# Fitting a nanobody to the strands and loops of a cupin

This site on a cupin domain-containing protein from the TACK group poses a mixed chemical problem. Hydrophobic side chains lie among charged residues and loops with exposed backbone. A binder has to cover the greasy parts while offering new partners to any polar groups that it cuts off from water.

Target sequence: MQVEKLFSSDKSIVLLNSNDRRIGIVLLKPGENVGFHGEGAFEEKLYILRGRGKVIIGDVEREFDEGEIVQINSCKHDVINCGNDILIYVYDCKVKH

Starting nanobody sequence: EVQLLESGGGLVQPGGSLRLSCAASGRFSSSYIMGWFRQAPGKGREFVATILGRSNYAYYGDSVKGRFTISRDNSKNTAYLQMNSLRAEDTAVYYCAAKREGRYINLETLDDAYWGQGTQVTVSS

This is the structural model for those sequences.
């Protein structure tokens, strides 16, 4: 049996990265953003495991909380931790073609 | 190397308004995050507002949300802070900051940003 730490000092961990599918885990401290991203065509779900935050598309925001699933389809976006605790979510991105 | 120059500070009565400007020069572009911070005497620097470069999304500190509006004019390389419904506790030196947009940035601190010299805002009856 082997036990490893999921996070050390990194903000994200890639679990799968193929031409068709990207899966990983993101950790944001209060006030941190991921950075504007989301190129091409895709269907993405964010599984909010801890904390709360916002998805930003252009200058429009949509809030999310722990235990929710956020759907993002083929648009550039950012994610911001607007809460007072760490934000942890899993992203599962299906690349479309 | 970015240079920032704040202006628009002054003395205003409670409930009044002021508009601060921050003009950027040097190796600056519209992709830079711009922000406003303030420091009252004897206190640490407090986050006021940040505006993202690519999306123009504005992010506010809780104490100013609903009263202050950050904006930018990229044709003039200038950010603005419209301050309405001013209160005595808003009295501070207001600093402009700019940082190249990237990944995993703390929007409430803008670590390693370029900073202006500040402009004084005084709210007093």
């Amino acid at each position: 049996m082997q036990v490893e730490k999921l996070f050390s000092s990194d903000k994200s961990i890639v679990l799968l990265n193929s031409n068709d599918r990207r899966i990983g885990i993101v950790l944001l401290k209060p006030g941190e953003n991921v950075g504007f991203h989301g190129e091409g065509a895709f269907e993405e779900k964010l599984y909010i495991l801890r904390g709360r935050g916002k998805v930003i598309i252009g200058d429009v925001e949509r809030e999310f909380d722990e235990g929710e699933i956020v759907q993002i389809n083929s648009c550039k976006h950012d994610v911001i931790n607007c809460g007072n605790d760490i934000l942890i979510y899993v992203y599962d991105c299906k690349v479309k073609h | 190397e970015v240079q920032l120059l704040e202006s628009g500070g002054g003395l205003v009565q409670p409930g009044g308004s002021l508009r601060l400007s921050c003009a950027a020069s040097g190796r600056f572009s519209s992709s830079y995050i711009m922000g406003w911070f303030r420091q009252a005497p004897g206190k640490g620097r407090e986050f006021v507002a940040t505006i993202l470069g690519r999306s123009n999304y504005a992010y506010y500190g809780d104490s100013v949300k609903g009263r202050f509006t950050i904006s930018r004019d990229n044709s003039k390389n200038t950010a603005y802070l419209q301050m309405n419904s001013l209160r005595a506790e808003d009295t501070a030196v207001y600093y402009c900051a700019a940082k190249r947009e990237g990944r995993y940035i703390n929007l409430e601190t803008l670590d390693d940003a370029y900073w202006g010299q500040g402009t004084q805002v005084t709210v007093s009856s």

All structures and outcomes here are computed predictions rather than measurements, and real binding may differ. Residues are numbered sequentially along each chain, without an antibody numbering scheme.

The nanobody meets the target through its CDR2 and CDR3 loops. CDR2 lies against target Phe36, Ile56, Glu61 and Ile80, while CDR3 follows the target loop from Gly31 to Gly35. Every replacement is in the binder, and each variant is compared with the baseline, the best design up to that point. A replacement is carried forward only if it improves on that baseline.

## CDR3 beside target Val34

With Gly102→Phe, predicted affinity falls. The glycine only grazes target Val34 and Gly35, and the phenylalanine keeps just a faint touch on Gly35. The ring finds no useful surface to cover, although such marginal contacts do not explain the loss.

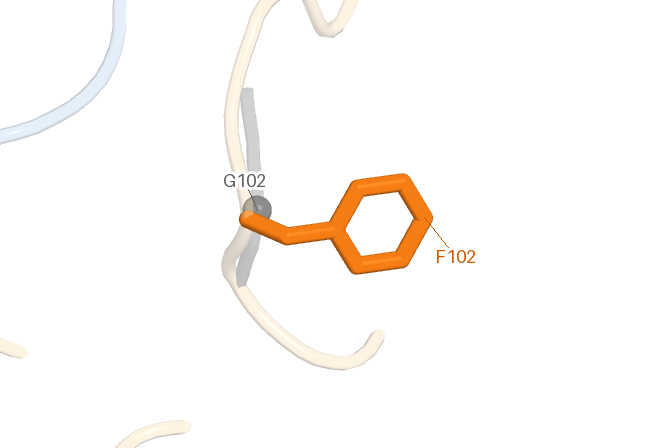
Gly102→Phe, with the old residue in gray and the new in orange; target residues, blue in the close-ups, are too distant to be drawn here. The close-ups each come from a single predicted structure, whose polar contacts are dashed; a bond that most other predictions lack is treated as absent in the text.

Tyr104→Ser makes predicted affinity fall sharply. The tyrosine rests against target Lys11, Leu28 and Val34 and hydrogen-bonds to Ser12, while its backbone pairs with that of target Asn33 and Val34. With serine, the binder cannot be placed reliably on the target. Serine could in principle make the same backbone bonds, so the loss probably reflects the missing ring and the shorter reach of its hydroxyl.

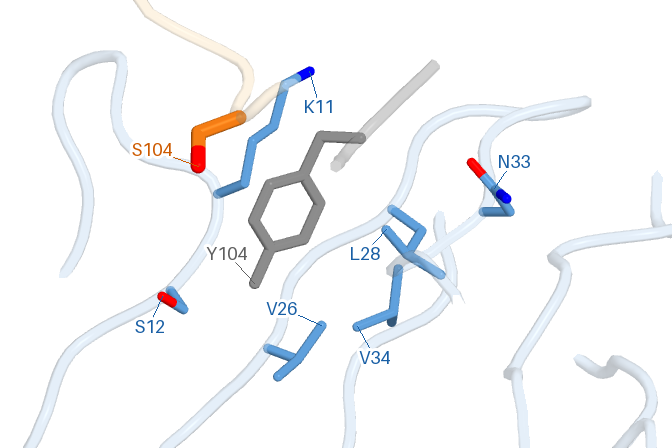
Tyr104→Ser, laid onto the earlier design's pose, with target Lys11, Ser12, Val26, Leu28, Asn33 and Val34.

## CDR2 across target Phe36, Ile56 and Cys82

Ser55→Asn leaves predicted affinity about level. Serine touches target Gly58. Asparagine keeps that contact, adds a hydrogen bond to the glycine's backbone and reaches target Phe36. The cost of stripping water from an amide may offset these additions, and the baseline keeps its serine.

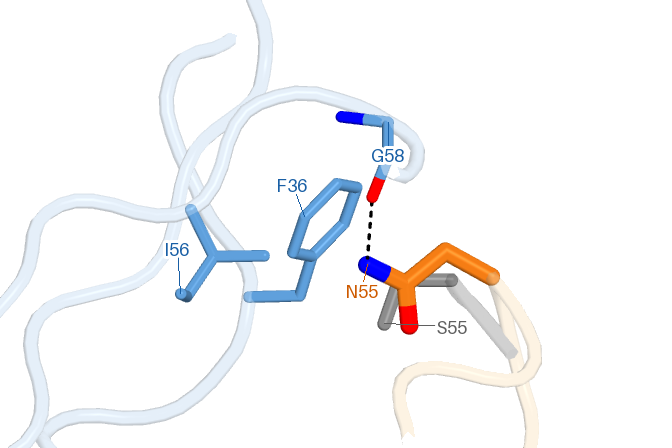
Ser55→Asn beside target Phe36, Ile56 and Gly58.

Predicted affinity falls steeply with Tyr57→Gln. The tyrosine lies across target Ile56, Glu61 and Ile80, all in strands, and hydrogen-bonds to the glutamate. The variant yields no trustworthy arrangement of the complex, so its contacts cannot be read. Glutamine can form hydrogen bonds, but it is probably a poor substitute for a broad aromatic face over the isoleucines.

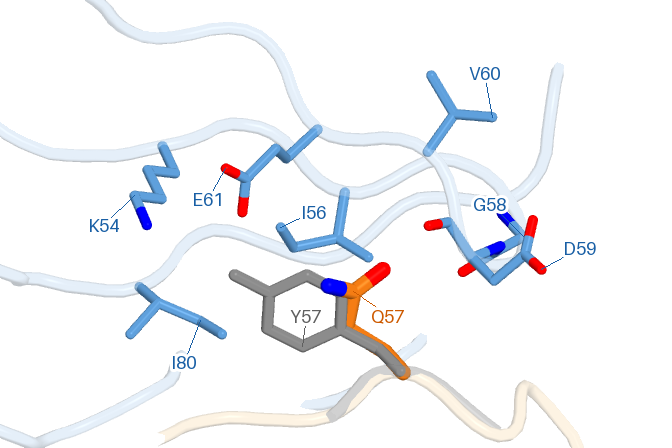
Tyr57→Gln, superimposed on the earlier design's pose, near target residues including Lys54, Ile56, Glu61 and Ile80.

With Arg54→Tyr, predicted affinity rises, and this variant becomes the baseline. Both side chains lean on target Phe36, so the partner is unchanged. A plausible reading is that an aromatic ring suits this phenylalanine better than a long, charged chain, which has more flexibility to give up on binding.

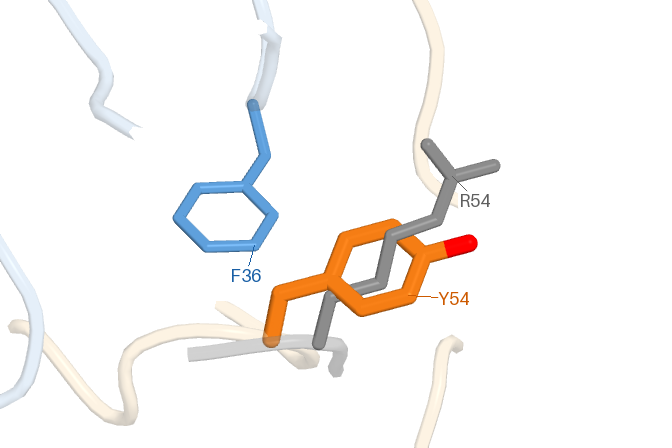
Arg54→Tyr next to target Phe36.

Tyr59→Lys brings a fall in predicted affinity. The tyrosine sits against target Gly31 and Cys82, whereas lysine merely brushes Cys82. Nearby, binder Leu52 and Ser55 gain contact with target Phe36 and the backbone of binder Asn56 bonds to target Asp59, but binder Tyr57 loses its hydrogen bond to target Lys54. The gains apparently fail to make up for that bond and the ring's packing.

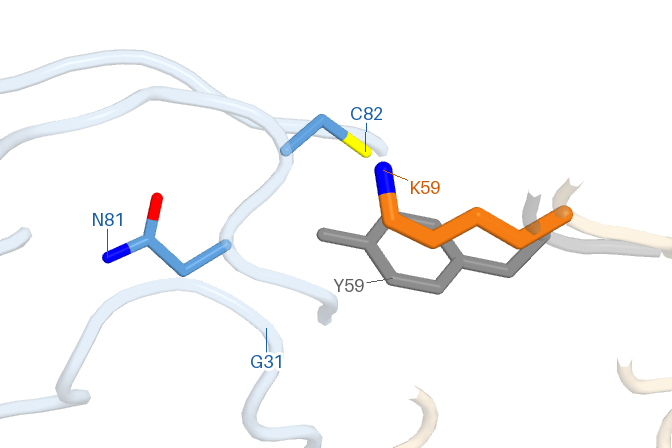
Tyr59→Lys with target Gly31, Asn81 and Cys82.

## Target Asn33 and the surface around Ile80

For Ile105→Asn in CDR3, predicted affinity rises, so Asn105 joins Tyr54 in the baseline. Isoleucine holds target Asn33 through its backbone alone. Asparagine preserves those hydrogen bonds and also bonds to Asn33 through its side chain. Binder Leu107 meanwhile trades contact with target Ile80 for packing against Gly31. The likely benefit is that a polar target side chain now has a matching amide beside it.

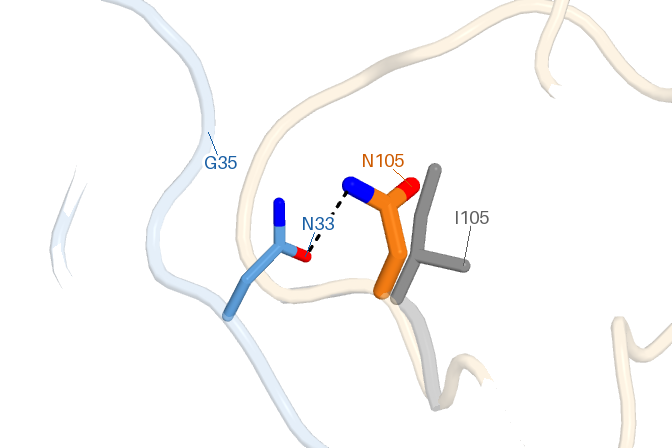
Ile105→Asn beside target Asn33 and Gly35.

Tyr57→Pro in CDR2 produces a large fall in predicted affinity. In this baseline the tyrosine contacts target Lys54, Ile56, Glu61 and Ile80 and hydrogen-bonds to the lysine. Proline retains only the Ile56 contact. New hydrogen bonds from binder Ser55 and Glu101 to the target backbone, at Gly58 and Phe36 respectively, do not rescue it. Lost coverage of the strands is the probable cause, perhaps compounded by proline's restricted backbone.

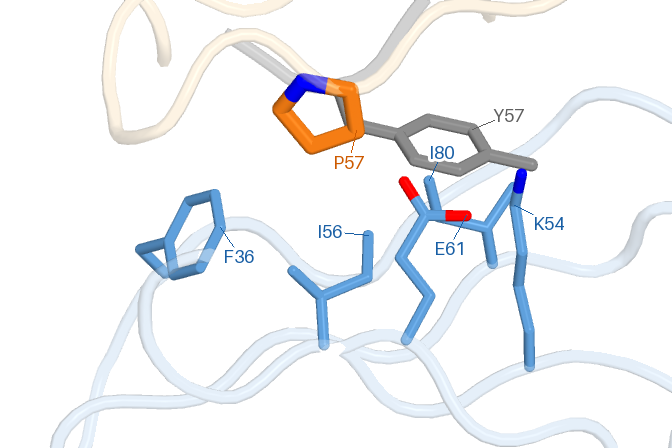
Tyr57→Pro among target Phe36, Lys54, Ile56, Glu61 and Ile80.

In CDR3, Leu107→Arg makes predicted affinity fall a long way. Leucine both touches target Gly31 and pairs with it backbone to backbone. Arginine keeps the touch without the hydrogen bond. The disturbance spreads: binder Asn105 loses a backbone bond to target Asn33, binder Glu108 leaves target Gly31, and binder Tyr59 moves from target Cys82 to Ile80. The long, charged side chain seems hard to accommodate while the backbones stay aligned.

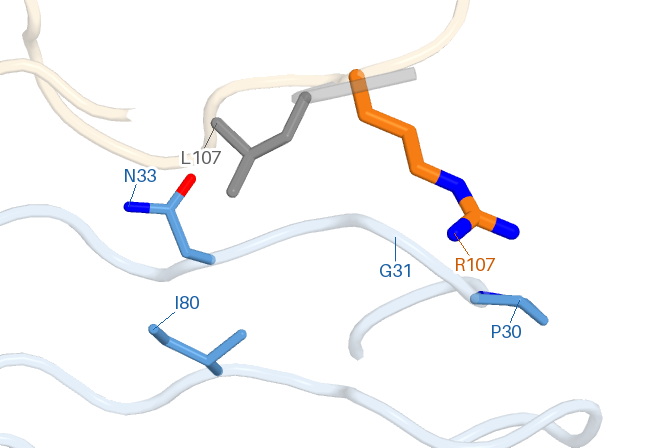
Leu107→Arg with target Pro30, Gly31, Asn33 and Ile80.

Predicted affinity falls with Asn105→Asp. The backbone bonds to target Asn33 survive, but the side-chain bond disappears. Aspartate has nearly the shape of asparagine, yet it is charged and its side chain cannot donate a hydrogen bond. Together with the isoleucine result, this suggests that the neutral amide is what makes asparagine useful here.

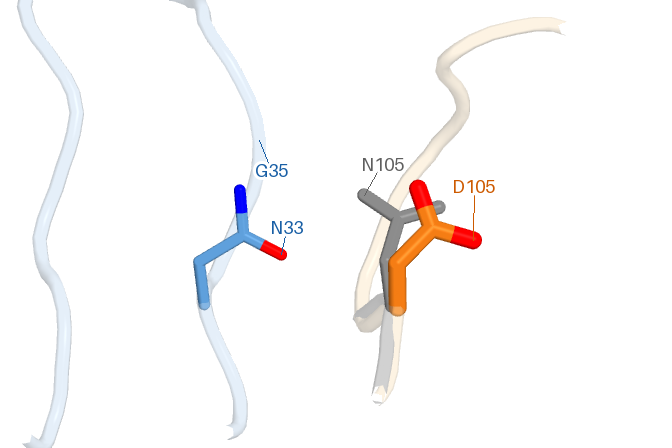
Asn105→Asp beside target Asn33 and Gly35.

When CDR2 carries Tyr59→Gly, predicted affinity falls. The contacts with target Gly31 and Cys82 vanish, and glycine forms nothing lasting in their place. Binder Tyr57 also loses its bond to target Lys54, and binder Arg103 parts from target His37. Since neither lysine nor glycine matches tyrosine, the ring may both cover its own patch and help position its neighbors.

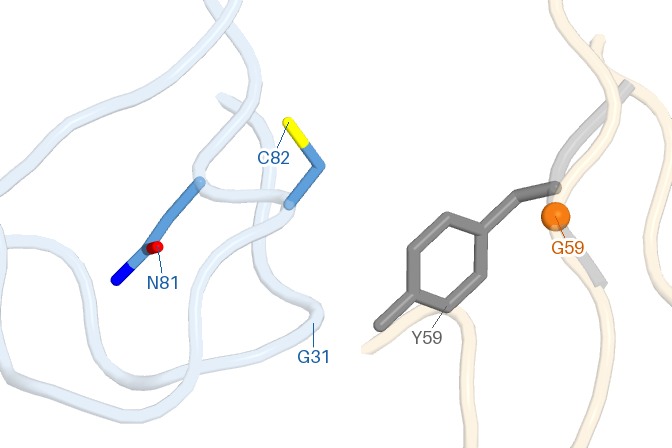
Tyr59→Gly near target Gly31, Asn81 and Cys82.

With Leu107→Asp in CDR3, predicted affinity falls sharply. Aspartate keeps neither the packing nor the backbone bond at target Gly31, and the whole binder shifts. Binder framework residue Phe47 now meets target Gly31, Cys82 and Asn84, while binder Tyr54 separates from target Phe36 and binder Tyr57 from target Lys54. Charges of both signs fare badly at position 107, which points to a preference for a nonpolar side chain.

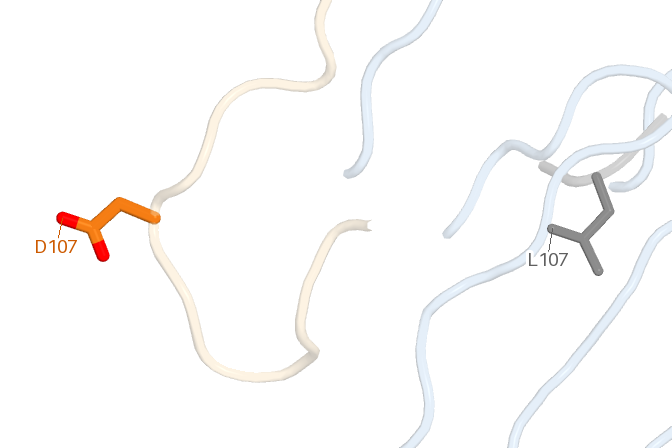
Leu107→Asp, with the old binder laid onto the new pose and no target residue near enough to be drawn.

## CDR2 on the target strands

Ser55→Val gives a rise in predicted affinity and enters the baseline alongside Tyr54 and Asn105. In the preceding baseline, serine only skims target Ile56 and Gly58. Valine settles against target Phe36, Ile56 and Asp78. Next door, binder Asn56 gains a backbone pairing with target Gly58 and contact with Asp59, and binder Glu101 reaches target Gly35. In exchange, binder Tyr57 gives up its bond to target Lys54, and binder Arg103 its contact with target Val34.

Asparagine at this position also reaches target Phe36, in an earlier baseline, without benefit. The comparison suggests that reaching the patch is not enough, and that a compact nonpolar group suits it better than an amide.

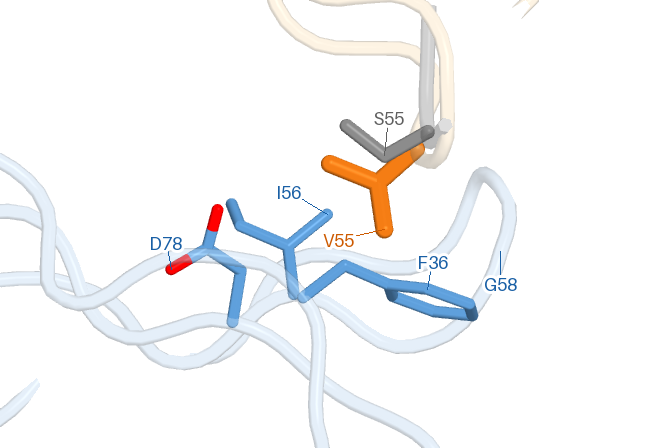
Ser55→Val among target Phe36, Ile56, Gly58 and Asp78.

Predicted affinity falls heavily with Leu52→Trp. Leucine rests on target Ile80. Tryptophan spreads over Phe36 and Ile56 as well and hydrogen-bonds to target Asp78, while binder Tyr59 and Leu107 gain contact with Ile80. However, binder Val55 loses target Phe36, Ile56 and Asp78 and ends up against Gly58. The large ring appears to crowd valine out of its place, a reminder that one residue's gains must be weighed against its neighbors' losses.

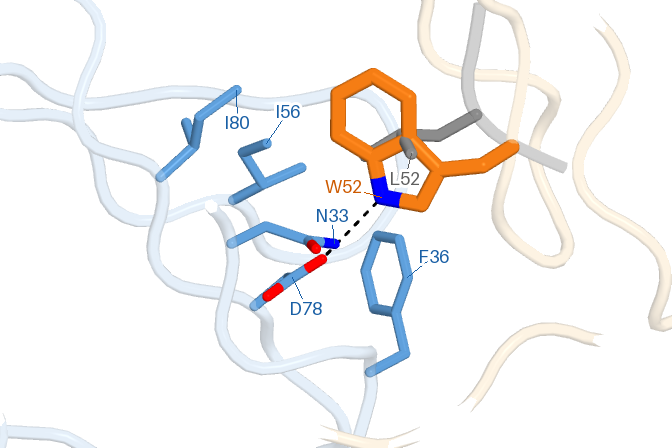
Leu52→Trp with target Asn33, Phe36, Ile56, Asp78 and Ile80.

At the same position, Leu52→Asn causes a steep fall in predicted affinity. Asparagine gives up target Ile80 and scarcely reaches Phe36, and the binder changes position. Binder Tyr57 gains a hydrogen bond to target Glu61, but binder Val55 leaves target Ile56 and Asp78, and binder Asn56 loses its pairing with target Gly58. Asparagine is close to leucine in size, so the variants at position 52 together imply a need for both moderate bulk and hydrophobicity.

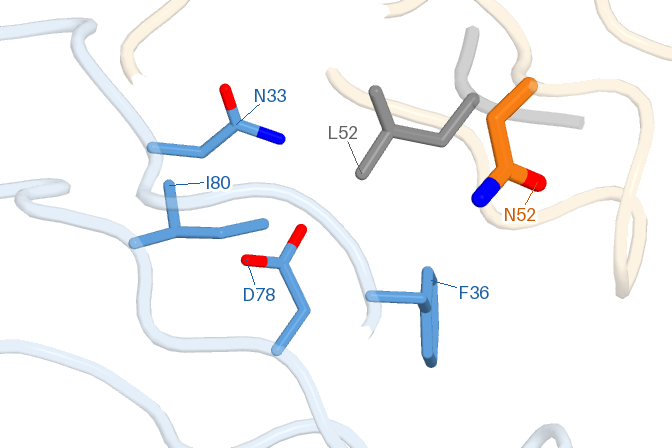
Leu52→Asn near target Asn33, Phe36, Asp78 and Ile80.

For Tyr57→Ser, predicted affinity falls. Tyrosine spans target Lys54, Ile56, Glu61 and Ile80. Serine still touches Ile56 and hydrogen-bonds to the lysine and glutamate, but no longer contacts Ile80. The backbone of binder Ala58 also gains a bond to target Lys54. These polar contacts may explain why the loss is milder than with glutamine or proline, although the baselines differ. Even so, they do not seem to replace the ring's coverage.

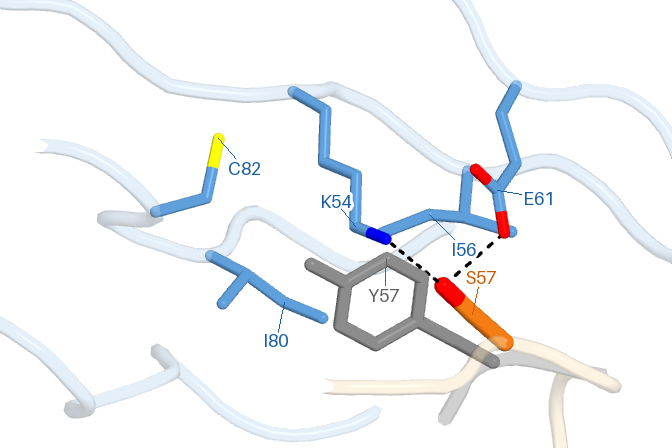
Tyr57→Ser with target Lys54, Ile56, Glu61, Ile80 and Cys82.

## CDR3 along target Glu32 to Gly35

Asn106→Gln leads to a large fall in predicted affinity. Asparagine lies against target Glu32, while glutamine has no stable partner and the binder sits differently. Binder Phe47 meets target Pro30 and Gly31, and binder Tyr57 bonds to target Glu61. Binder Val55 loses target Ile56 and Asp78, and the backbone link from binder Asn56 to target Gly58 breaks. The replacement adds only a methylene group, so length or local loop shape may matter, but the contacts do not explain so large an effect.

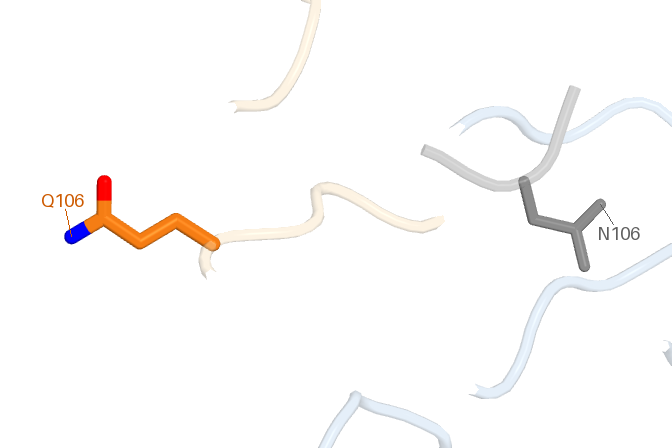
Asn106→Gln, with the old binder superimposed on the new pose and no target residue within drawing distance.

With Gly102→Arg, predicted affinity holds roughly steady, and glycine stays in the baseline. Either residue makes only glancing contact with target Val34 and Gly35. Binder Arg103 regains target Val34, while binder Tyr104 loses its backbone bond to target Asn33. Because arginine is tolerated here, size alone is unlikely to explain the earlier result with phenylalanine.

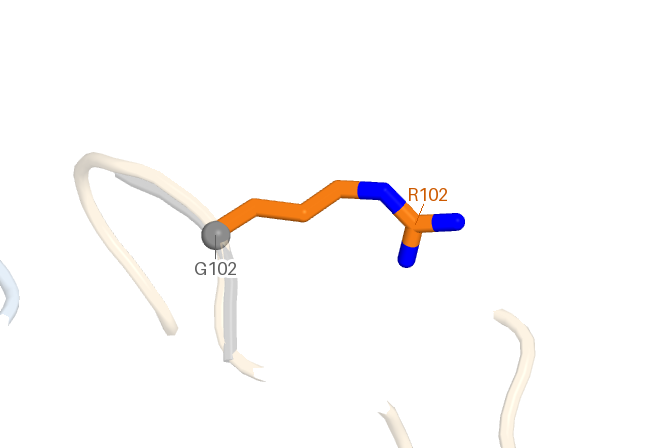
Gly102→Arg, with no target residue close enough to appear.

## The whole interface

The best design carries Arg54→Tyr/Ser55→Val/Ile105→Asn. Its predicted affinity is far above that of the starting nanobody, and its interface is modelled with confidence.

Final sequence: EVQLLESGGGLVQPGGSLRLSCAASGRFSSSYIMGWFRQAPGKGREFVATILGYVNYAYYGDSVKGRFTISRDNSKNTAYLQMNSLRAEDTAVYYCAAKREGRYNNLETLDDAYWGQGTQVTVSS

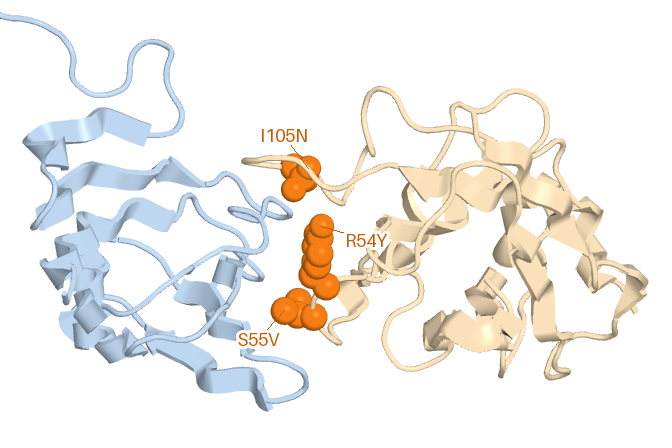
The final complex, with the target in pale blue, the binder in pale orange and the side chains that differ from the start as orange spheres.

In CDR2, the predictions favor aromatic and modestly sized nonpolar side chains that share the surface without crowding. Binder Leu52 covers target Ile80, binder Tyr54 meets target Phe36, and binder Val55 fits against target Phe36, Ile56 and Asp78. Tyrosine is preferred over every alternative tried at binder position 57, across the strands, and at position 59, beside target Gly31.

In CDR3, they favor backbone pairing with target Gly31, Asn33 and Val34, supported by particular binder side chains: a tyrosine ring and hydroxyl at 104, a neutral amide at 105, the short asparagine at 106 and a nonpolar leucine at 107. Binder position 102 contributes little contact and gains nothing from the larger residues tried.

The predictions argue against removing the rings at binder positions 57, 59 and 104, placing charge at 105 or 107, lengthening 106, or making 52 bulky or polar. Added contacts appear to help this binder when they suit the local chemistry and preserve both the hydrophobic fit of CDR2 and the backbone pairing of CDR3.